# Designing a minibinder against a bacterial universal stress protein

An arginine stands out on one helix of the target, a bacterial universal stress protein, offering both a positive charge and a long stem to pack against. Nearby lie nonpolar side chains and the edge of a β-strand. The binder is a 64-residue miniprotein. All structures and binding effects described here are computed, not measured in a laboratory.

Target sequence: MKIIVPSAGPVPDQRTAGYVINIAKRLNAQLVVLRVLMEKETEAVGEQSLSLFIEKGKKEKVPVIGILRRGDIASVIIEVAEEKSVDLIILGVSRGEIVAEWLNAEAMEKTDIPVLIIPKWVPPADRS

Starting binder: RELIRYIAKKNGLYVFEFEPDEPFDVFIKTLKVMLKKIKEGSFKTAEEAIKEYERLREEFKKAQ

Predicted complex (target, then binder):
């Protein structure tokens, strides 16, 4: 079984990686972590995000492959998911942008791969 | 904490939700069987898949 998860970046991934690795471990799955680089984002920054998943995967004995790509995030996720023959796409919800909303529009038209939407740590409102 | 639930049904796409009150073991066991059945082409319609998901979930809840 193979799972793909898009990386949200090094800081948001600190909360997401452990959660996703636990799911992959419980499903006996290999994890494909995809970082779609922004135009000015360096590969070194992207690799830092992938390293977080890779190191947590080593610790939990979950096989992890990291992939860096550029392009439209929804299109790239679908492309890589089909290229790697993944069985499940995992999407998190973030404060700034709902990746699930974007991918859902594209995935509905182009793929039959099931999608799992998981909760992401959302901090309380700043005032309380 | 509010969980965002999303169900999308287009072109045979299946979206699984994590329910706040559901035991994680029940969720994982149900999901594992469903993913295998989807890969095997066990469902002709999304309605069939939803019915099987709910049946398995209740079965695994009772087995706790």
């Amino acid at each position: 079984m193979k799972i793909i998860v898009p990386s949200a970046g090094p800081v948001p991934d600190q909360r997401t990686a452990g959660y996703v690795i636990n799911i992959a471990k419980r499903l006996n799955a290999q994890l494909v972590v995809l970082r779609v680089l922004m135009e000015k984002e360096t590969e070194a920054v992207g690799e830092q995000s992938l390293s977080l998943f890779i190191e947590k995967g080593k610790k939990e004995k979950v096989p992890v492959i990291g992939i860096l790509r550029r392009g439209d995030i929804a299109s790239v996720i679908i492309e890589v998911a089909e290229e790697k023959s993944v069985d499940l796409i995992i999407l998190g919800v973030s404060r700034g942008e709902i990746v699930a909303e974007w991918l859902n529009a594209e995935a509905m038209e182009k793929t039959d791969i099931p999608v799992l939407i998981i909760p992401k740590w959302v901090p309380p409102a700043d005032r309380s | 904490r509010e969980l965002i639930r999303y169900i999308a049904k287009k072109n045979g796409l299946y979206v699984f939700e994590f329910e706040p009150d559901e035991p994680f073991d029940v969720f994982i066991k149900t999901l594992k069987v469903m993913l295998k059945k989807i890969k095997e082409g066990s469902f002709k319609t999304a309605e069939e898949a939803i019915k099987e998901y709910e049946r398995l979930r209740e079965e695994f809840k009772k087995a706790q």

In the starting model, binder Tyr14 and Phe16 pair through their backbones with the target strand. The binder's second helix runs from target Asn22, Ile23 and Arg26 across to Leu88 and Pro114. Each design is compared with the parent sequence, meaning the best one so far, and every substitution is in the binder.

1. D25S removes an aspartate in the second helix that forms a salt bridge with target Arg26. How does it stack up against the parent sequence on predicted binding? Prediction: roughly level. The serine only grazes Arg26, so the bridge appears to add little, perhaps because water competes for these charges. The substitution is not kept.

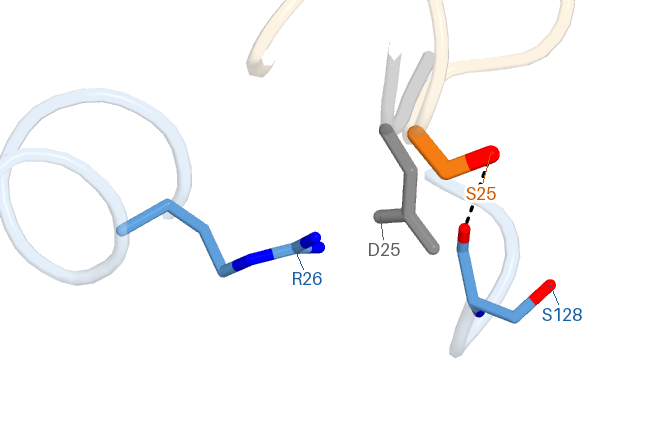
D25S near target Arg26 and Ser128, with the old side chain gray, the new one orange and target residues blue. In every panel, a dashed line is a polar contact in that particular model; a bond that most other predictions lack is treated as absent in the text.

2. F18Y/K39Q changes a loop phenylalanine resting on target Pro119 and a second-helix lysine paired with target Asp87. Does the pair enhance modelled binding? Prediction: no, binding is essentially unaltered, and the parent sequence stays. The tyrosine keeps Pro119, reaches target Tyr19 and Val122, and forms a backbone hydrogen bond with target Ile117. The glutamine finds no lasting partner, and binder Leu13 leaves target Met108. Gains and losses may cancel.

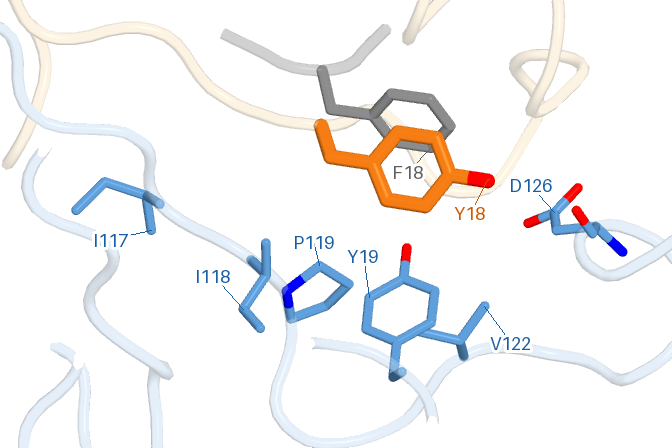
F18Y with target Tyr19, Ile117, Pro119 and Val122.

3. K10M/F16M replaces a first-helix lysine with no stable target contact and the strand phenylalanine bonded to target Val115 and Ile117. Is this design expected to hold on as well as before? Prediction: yes, just as well, though it is not adopted. Binder Met10 stays out of the interface, and Met16 keeps the strand pairing. Those hydrogen bonds belong to the backbone, which probably explains why the ring can go.

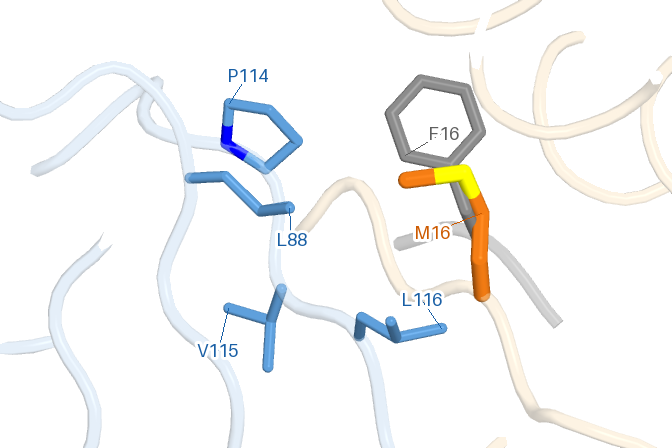
F16M with target Leu88, Pro114, Val115 and Leu116.

4. D25N/I28Y alters two second-helix residues that meet target Arg26, the aspartate by charge and the isoleucine by packing. What does this do to the computed strength of the complex? Prediction: it weakens it, and both substitutions are dropped. No reliable bound arrangement emerges. Since serine is tolerated at position 25, crowding by the larger tyrosine is the likelier cause, although I28Y is not tested alone.

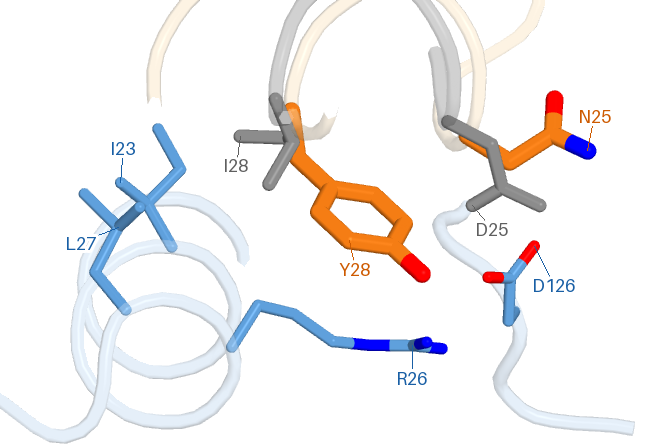
D25N/I28Y with target Ile23, Arg26 and Leu27.

5. R1K/F24Y changes the binder's first residue, which has no regular target partner, and adds a hydroxyl to a second-helix ring lying against target Asn22, Ile23 and Arg26. How does this alter the modelled interaction? Prediction: it leaves it about the same, so the parent sequence stands. The tyrosine hydrogen-bonds to Asn22 and packs against target Asn22, Arg26 and Ala125, but no longer Ile23. The polar gain may simply offset the lost nonpolar contact.

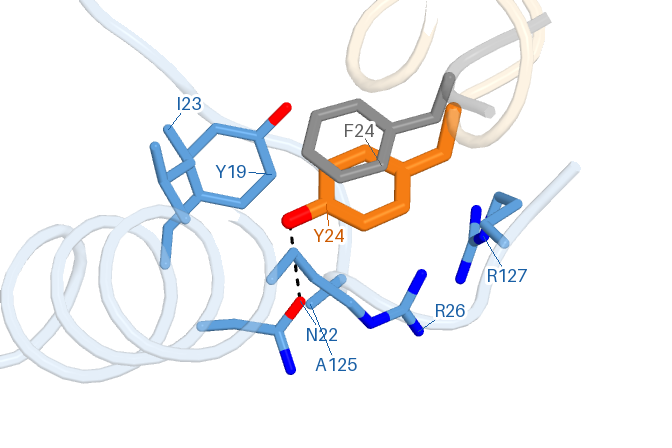
F24Y with target Asn22, Ile23, Arg26 and Ala125.

6. L31N puts a small polar amide midway along the second helix, where a leucine touches target Leu27. How does it compare with the parent sequence on predicted binding? Prediction: far behind, and it is discarded. The binder can no longer be placed with confidence. An amide entering a nonpolar patch gives up water without finding new hydrogen-bond partners, a plausible reason for so large a loss.

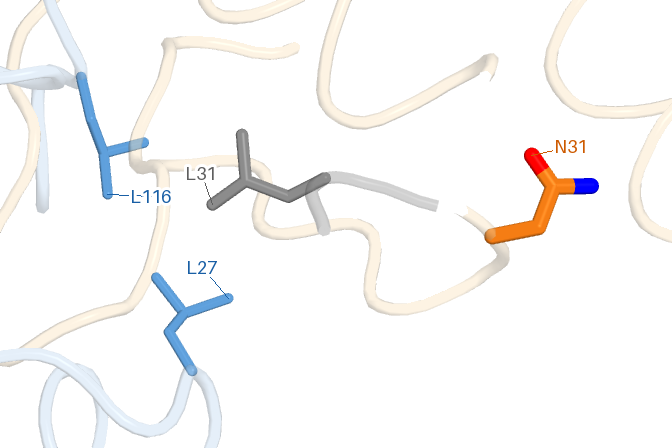
L31N, overlaid on the parent's pose, with target Leu27 and Leu116.

7. N11Q/L13Y changes a first-helix asparagine touching target Glu109 and a loop leucine touching target Met108. Does this enhance computed binding? Prediction: no, it is much the same, and neither is kept. The glutamine has no persistent contact, while the tyrosine retains Met108 and hydrogen-bonds to the backbone of target Leu103. This loop seems to have room for a larger, partly polar side chain.

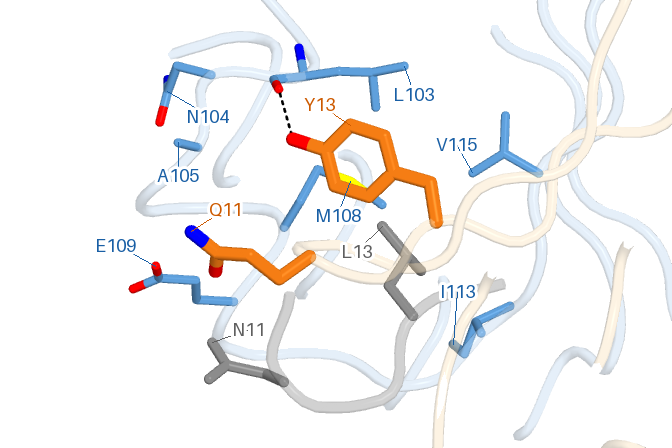
N11Q/L13Y with target Leu103, Asn104, Met108 and Glu109.

8. G12H gives a side chain to a loop glycine that has no sustained contact with the target. Does the modelled binder still hold on as well? Prediction: yes, about as well, and the parent sequence is unchanged. The histidine finds no partner either, which may be why it matters little. Binder Val15 picks up target Leu103 without evident benefit.

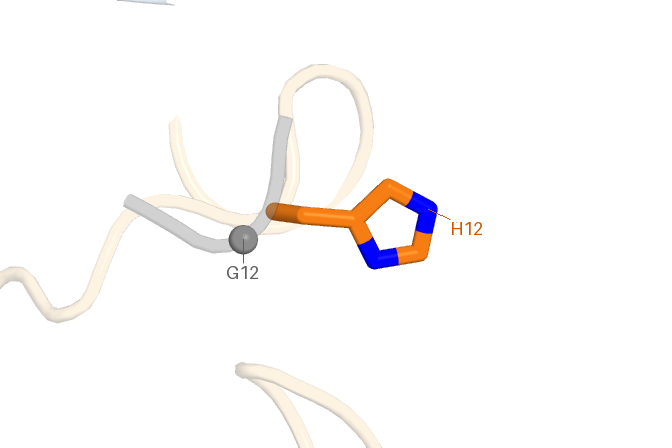
G12H, with the parent binder overlaid on the new pose and no target residue near enough to draw.

9. N11F/L13I places a ring where the asparagine meets target Glu109 and an isoleucine where the leucine meets target Met108. What happens to the predicted strength of the complex? Prediction: nothing notable, so the pair is set aside. The ring lies on target Leu103, and the isoleucine keeps Met108. Binder Ile7 and Ile28 gain target Val99 and Ile23 respectively, while binder Val15 loses target Ile117. Packing appears to be rearranged more than improved.

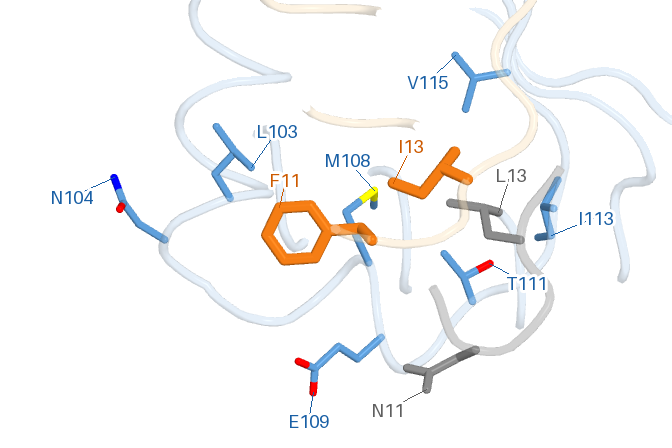
N11F/L13I with target Leu103, Met108 and Glu109.

10. A8F/N11I enlarges a first-helix alanine outside the interface and again replaces the asparagine beside target Glu109. How is the computed interaction affected? Prediction: it is effectively unaltered, and the parent sequence remains. Binder Phe8 finds nothing to hold, Ile11 meets target Met108, and binder Leu31 slips off target Leu27. Extra nonpolar bulk on this stretch of helix seems to buy little.

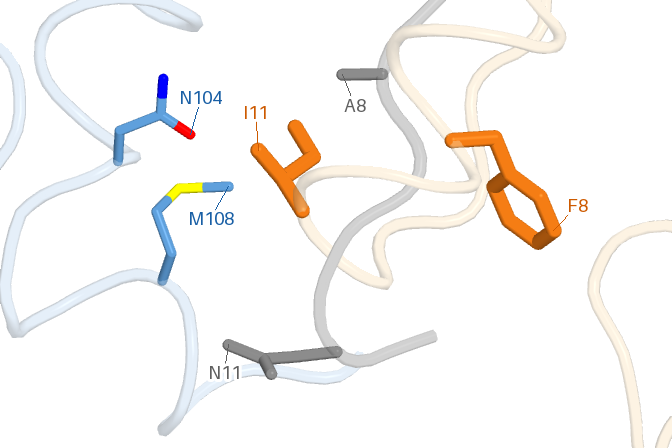
A8F/N11I, with the parent binder overlaid on the new pose, near target Asn104 and Met108.

11. F18M/P20E changes the loop after the binder's strand, where the phenylalanine touches target Pro119 and the proline has no stable contact. Where does this design stand on predicted binding? Prediction: ahead, and it becomes the parent sequence. The methionine lies against target Tyr19 and Pro119, and its backbone bonds to target Ile117. The glutamate packs against target Pro119 and Trp121 and hydrogen-bonds to the tryptophan, while binder Ile28 gains target Ile23. Tyrosine at position 18 makes similar contacts in design 2 without a gain, which hints at a role for the glutamate, but neither substitution is isolated.

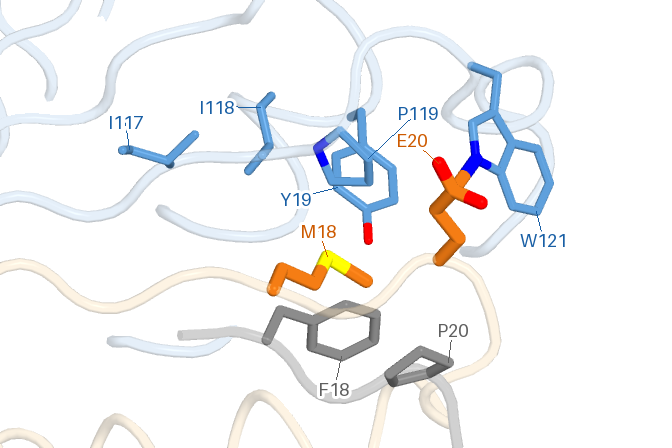
F18M/P20E with target Tyr19, Ile117, Pro119 and Trp121.

12. F24R puts a positive charge in place of the ring now nestled among target Tyr19, Asn22, Ile23 and Arg26. Does it enhance modelled binding? Prediction: no, it reduces it sharply, and the phenylalanine stays. There is no trustworthy pose to inspect. The arginine probably sacrifices nonpolar packing while bringing a like charge close to target Arg26.

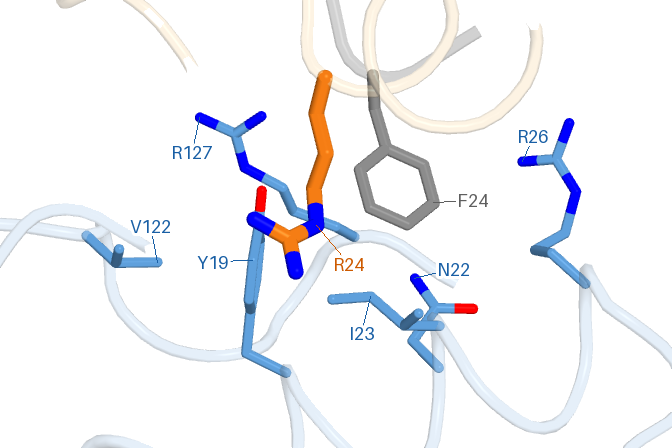
F24R, overlaid on the parent's pose, with target Tyr19, Asn22, Ile23 and Arg26.

13. F27L trims a second-helix residue that sits against target Ile23 and Leu116. Is the binder expected to hold on as well as before? Prediction: yes, and even better, so F27L joins the parent sequence. The leucine keeps both partners, and binder Leu31 now also reaches target Leu116, although binder Lys32 loses a hydrogen bond to the backbone of target Arg26. The smaller side chain may let the helix settle more snugly on the nonpolar surface.

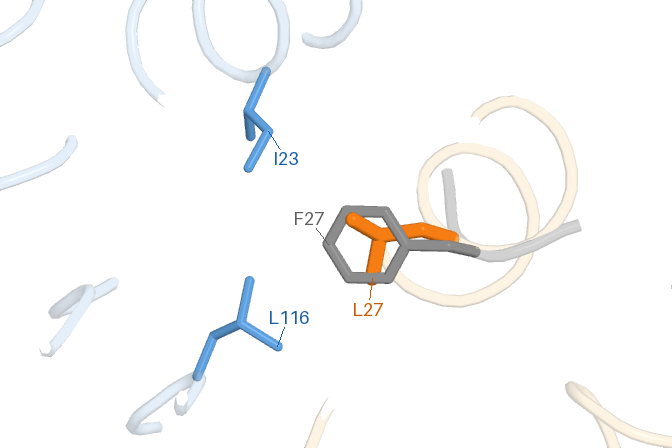
F27L with target Ile23 and Leu116.

14. L13Q swaps the loop leucine, now touching target Leu103 and Met108, for a polar residue. What does that do to the computed strength of the complex? Prediction: nothing notable, and the parent sequence stays as it is. The glutamine hydrogen-bonds to the backbones of both residues and still leans on Leu103. Those bonds may only repay the cost of losing water and the packing against Met108.

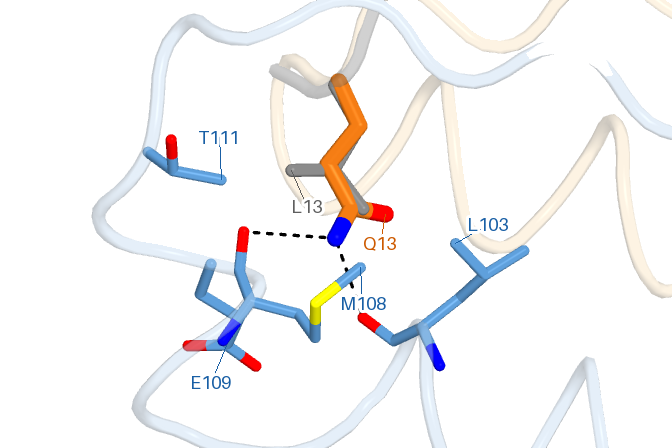
L13Q with target Leu103, Met108, Glu109 and Thr111.

15. F16L/L31F shrinks the strand residue paired with target Val115 and Ile117 and enlarges the helix leucine touching target Leu27 and Leu116. How does this change the modelled interaction? Prediction: it is greatly diminished, and the pair is rejected. The strand pairing survives, the new ring adds target Leu88, and binder Lys32 regains its backbone partner at target Arg26. However, binder Leu27 loses target Leu116, and binder Leu35 loses target Leu88. The ring may prop its neighbours off the surface. Tolerance of methionine at position 16 supports that reading, though F16L could contribute.

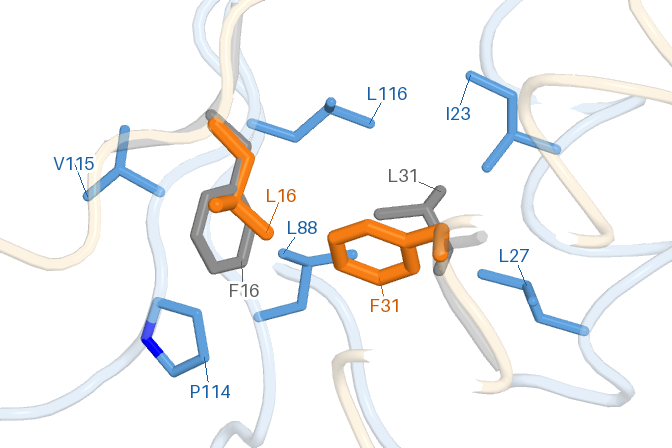
F16L/L31F with target Leu27, Leu88, Val115 and Leu116.

16. E2D/L13Q shortens a first-helix glutamate with no lasting target contact and again replaces the leucine beside target Leu103 and Met108. How does it stack up on predicted binding? Prediction: ahead of the parent sequence, and both substitutions are carried forward. The glutamine repeats its contacts from design 14 and also touches target Glu109, while binder Asn11 loses a hydrogen bond to the backbone of target Leu103. Since L13Q alone comes out level, E2D seems to matter, by itself or in combination. Yet the aspartate has no regular target partner, so the contacts do not explain how.

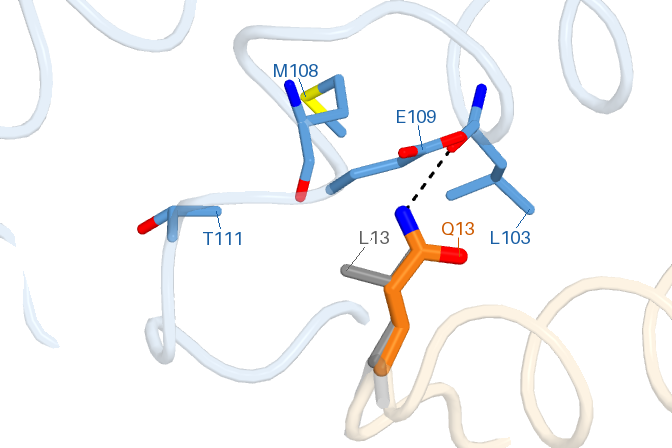
L13Q with target Leu103, Met108, Glu109 and Thr111.

17. F24L/K39R replaces the ring among target Tyr19, Asn22, Ile23 and Arg26, along with the lysine bridging to target Asp87. Does this enhance computed binding? Prediction: no, binding is about the same, and neither is kept. The leucine touches only Asn22, the arginine just brushes target Met1, and binder Leu27 loses target Tyr19. The thinner contacts do not account for the level result, but it suggests that neither the ring nor this salt bridge is essential.

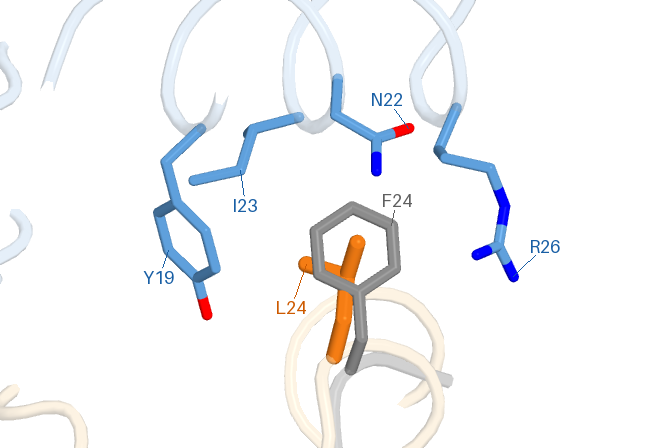
F24L with target Tyr19, Asn22, Ile23 and Arg26.

The best design overall is design 16, which carries E2D/L13Q/F18M/P20E/F27L. It is predicted to bind far better than the starting binder, and its interface is modelled with confidence.

Final binder: RDLIRYIAKKNGQYVFEMEEDEPFDVLIKTLKVMLKKIKEGSFKTAEEAIKEYERLREEFKKAQ

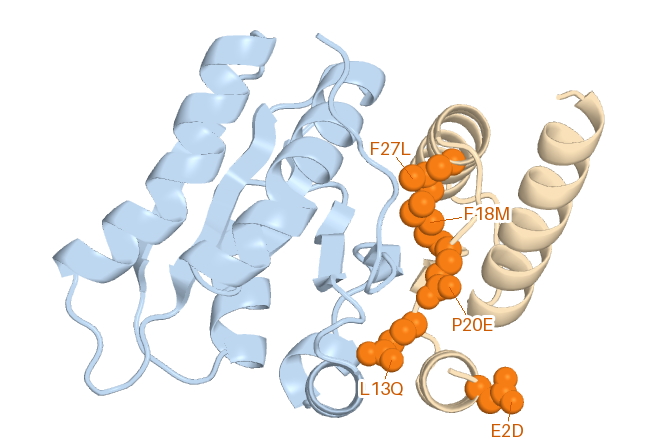
The final complex, with the target pale blue, the binder pale orange and the side chains of E2D/L13Q/F18M/P20E/F27L as orange spheres.

For this target, the predictions favor a paired strand beside a closely fitted nonpolar helix. Binder positions 14, 16 and 18 supply backbone hydrogen bonds to target Val115 and Ile117. On the helix, leucines at 27, 31 and 35 and isoleucine at 28 cover target Ile23, Leu27, Leu88 and Leu116, where fit appears to count for more than bulk. Binder position 24 suits an uncharged, largely nonpolar residue such as phenylalanine, tyrosine or leucine.

At the edges, the predictions favor binder Met18 together with Glu20 near target Pro119, and binder Gln13, bonded to the target's backbone, when Asp2 accompanies it. The salt bridges from binder positions 25 and 39 look optional, and added bulk at 8, 11 and 12 brings no predicted gain. The changes to avoid are arginine at 24, a small polar residue at 31 and probably aromatic rings at 28 or 31, though each ring is tested only alongside another substitution.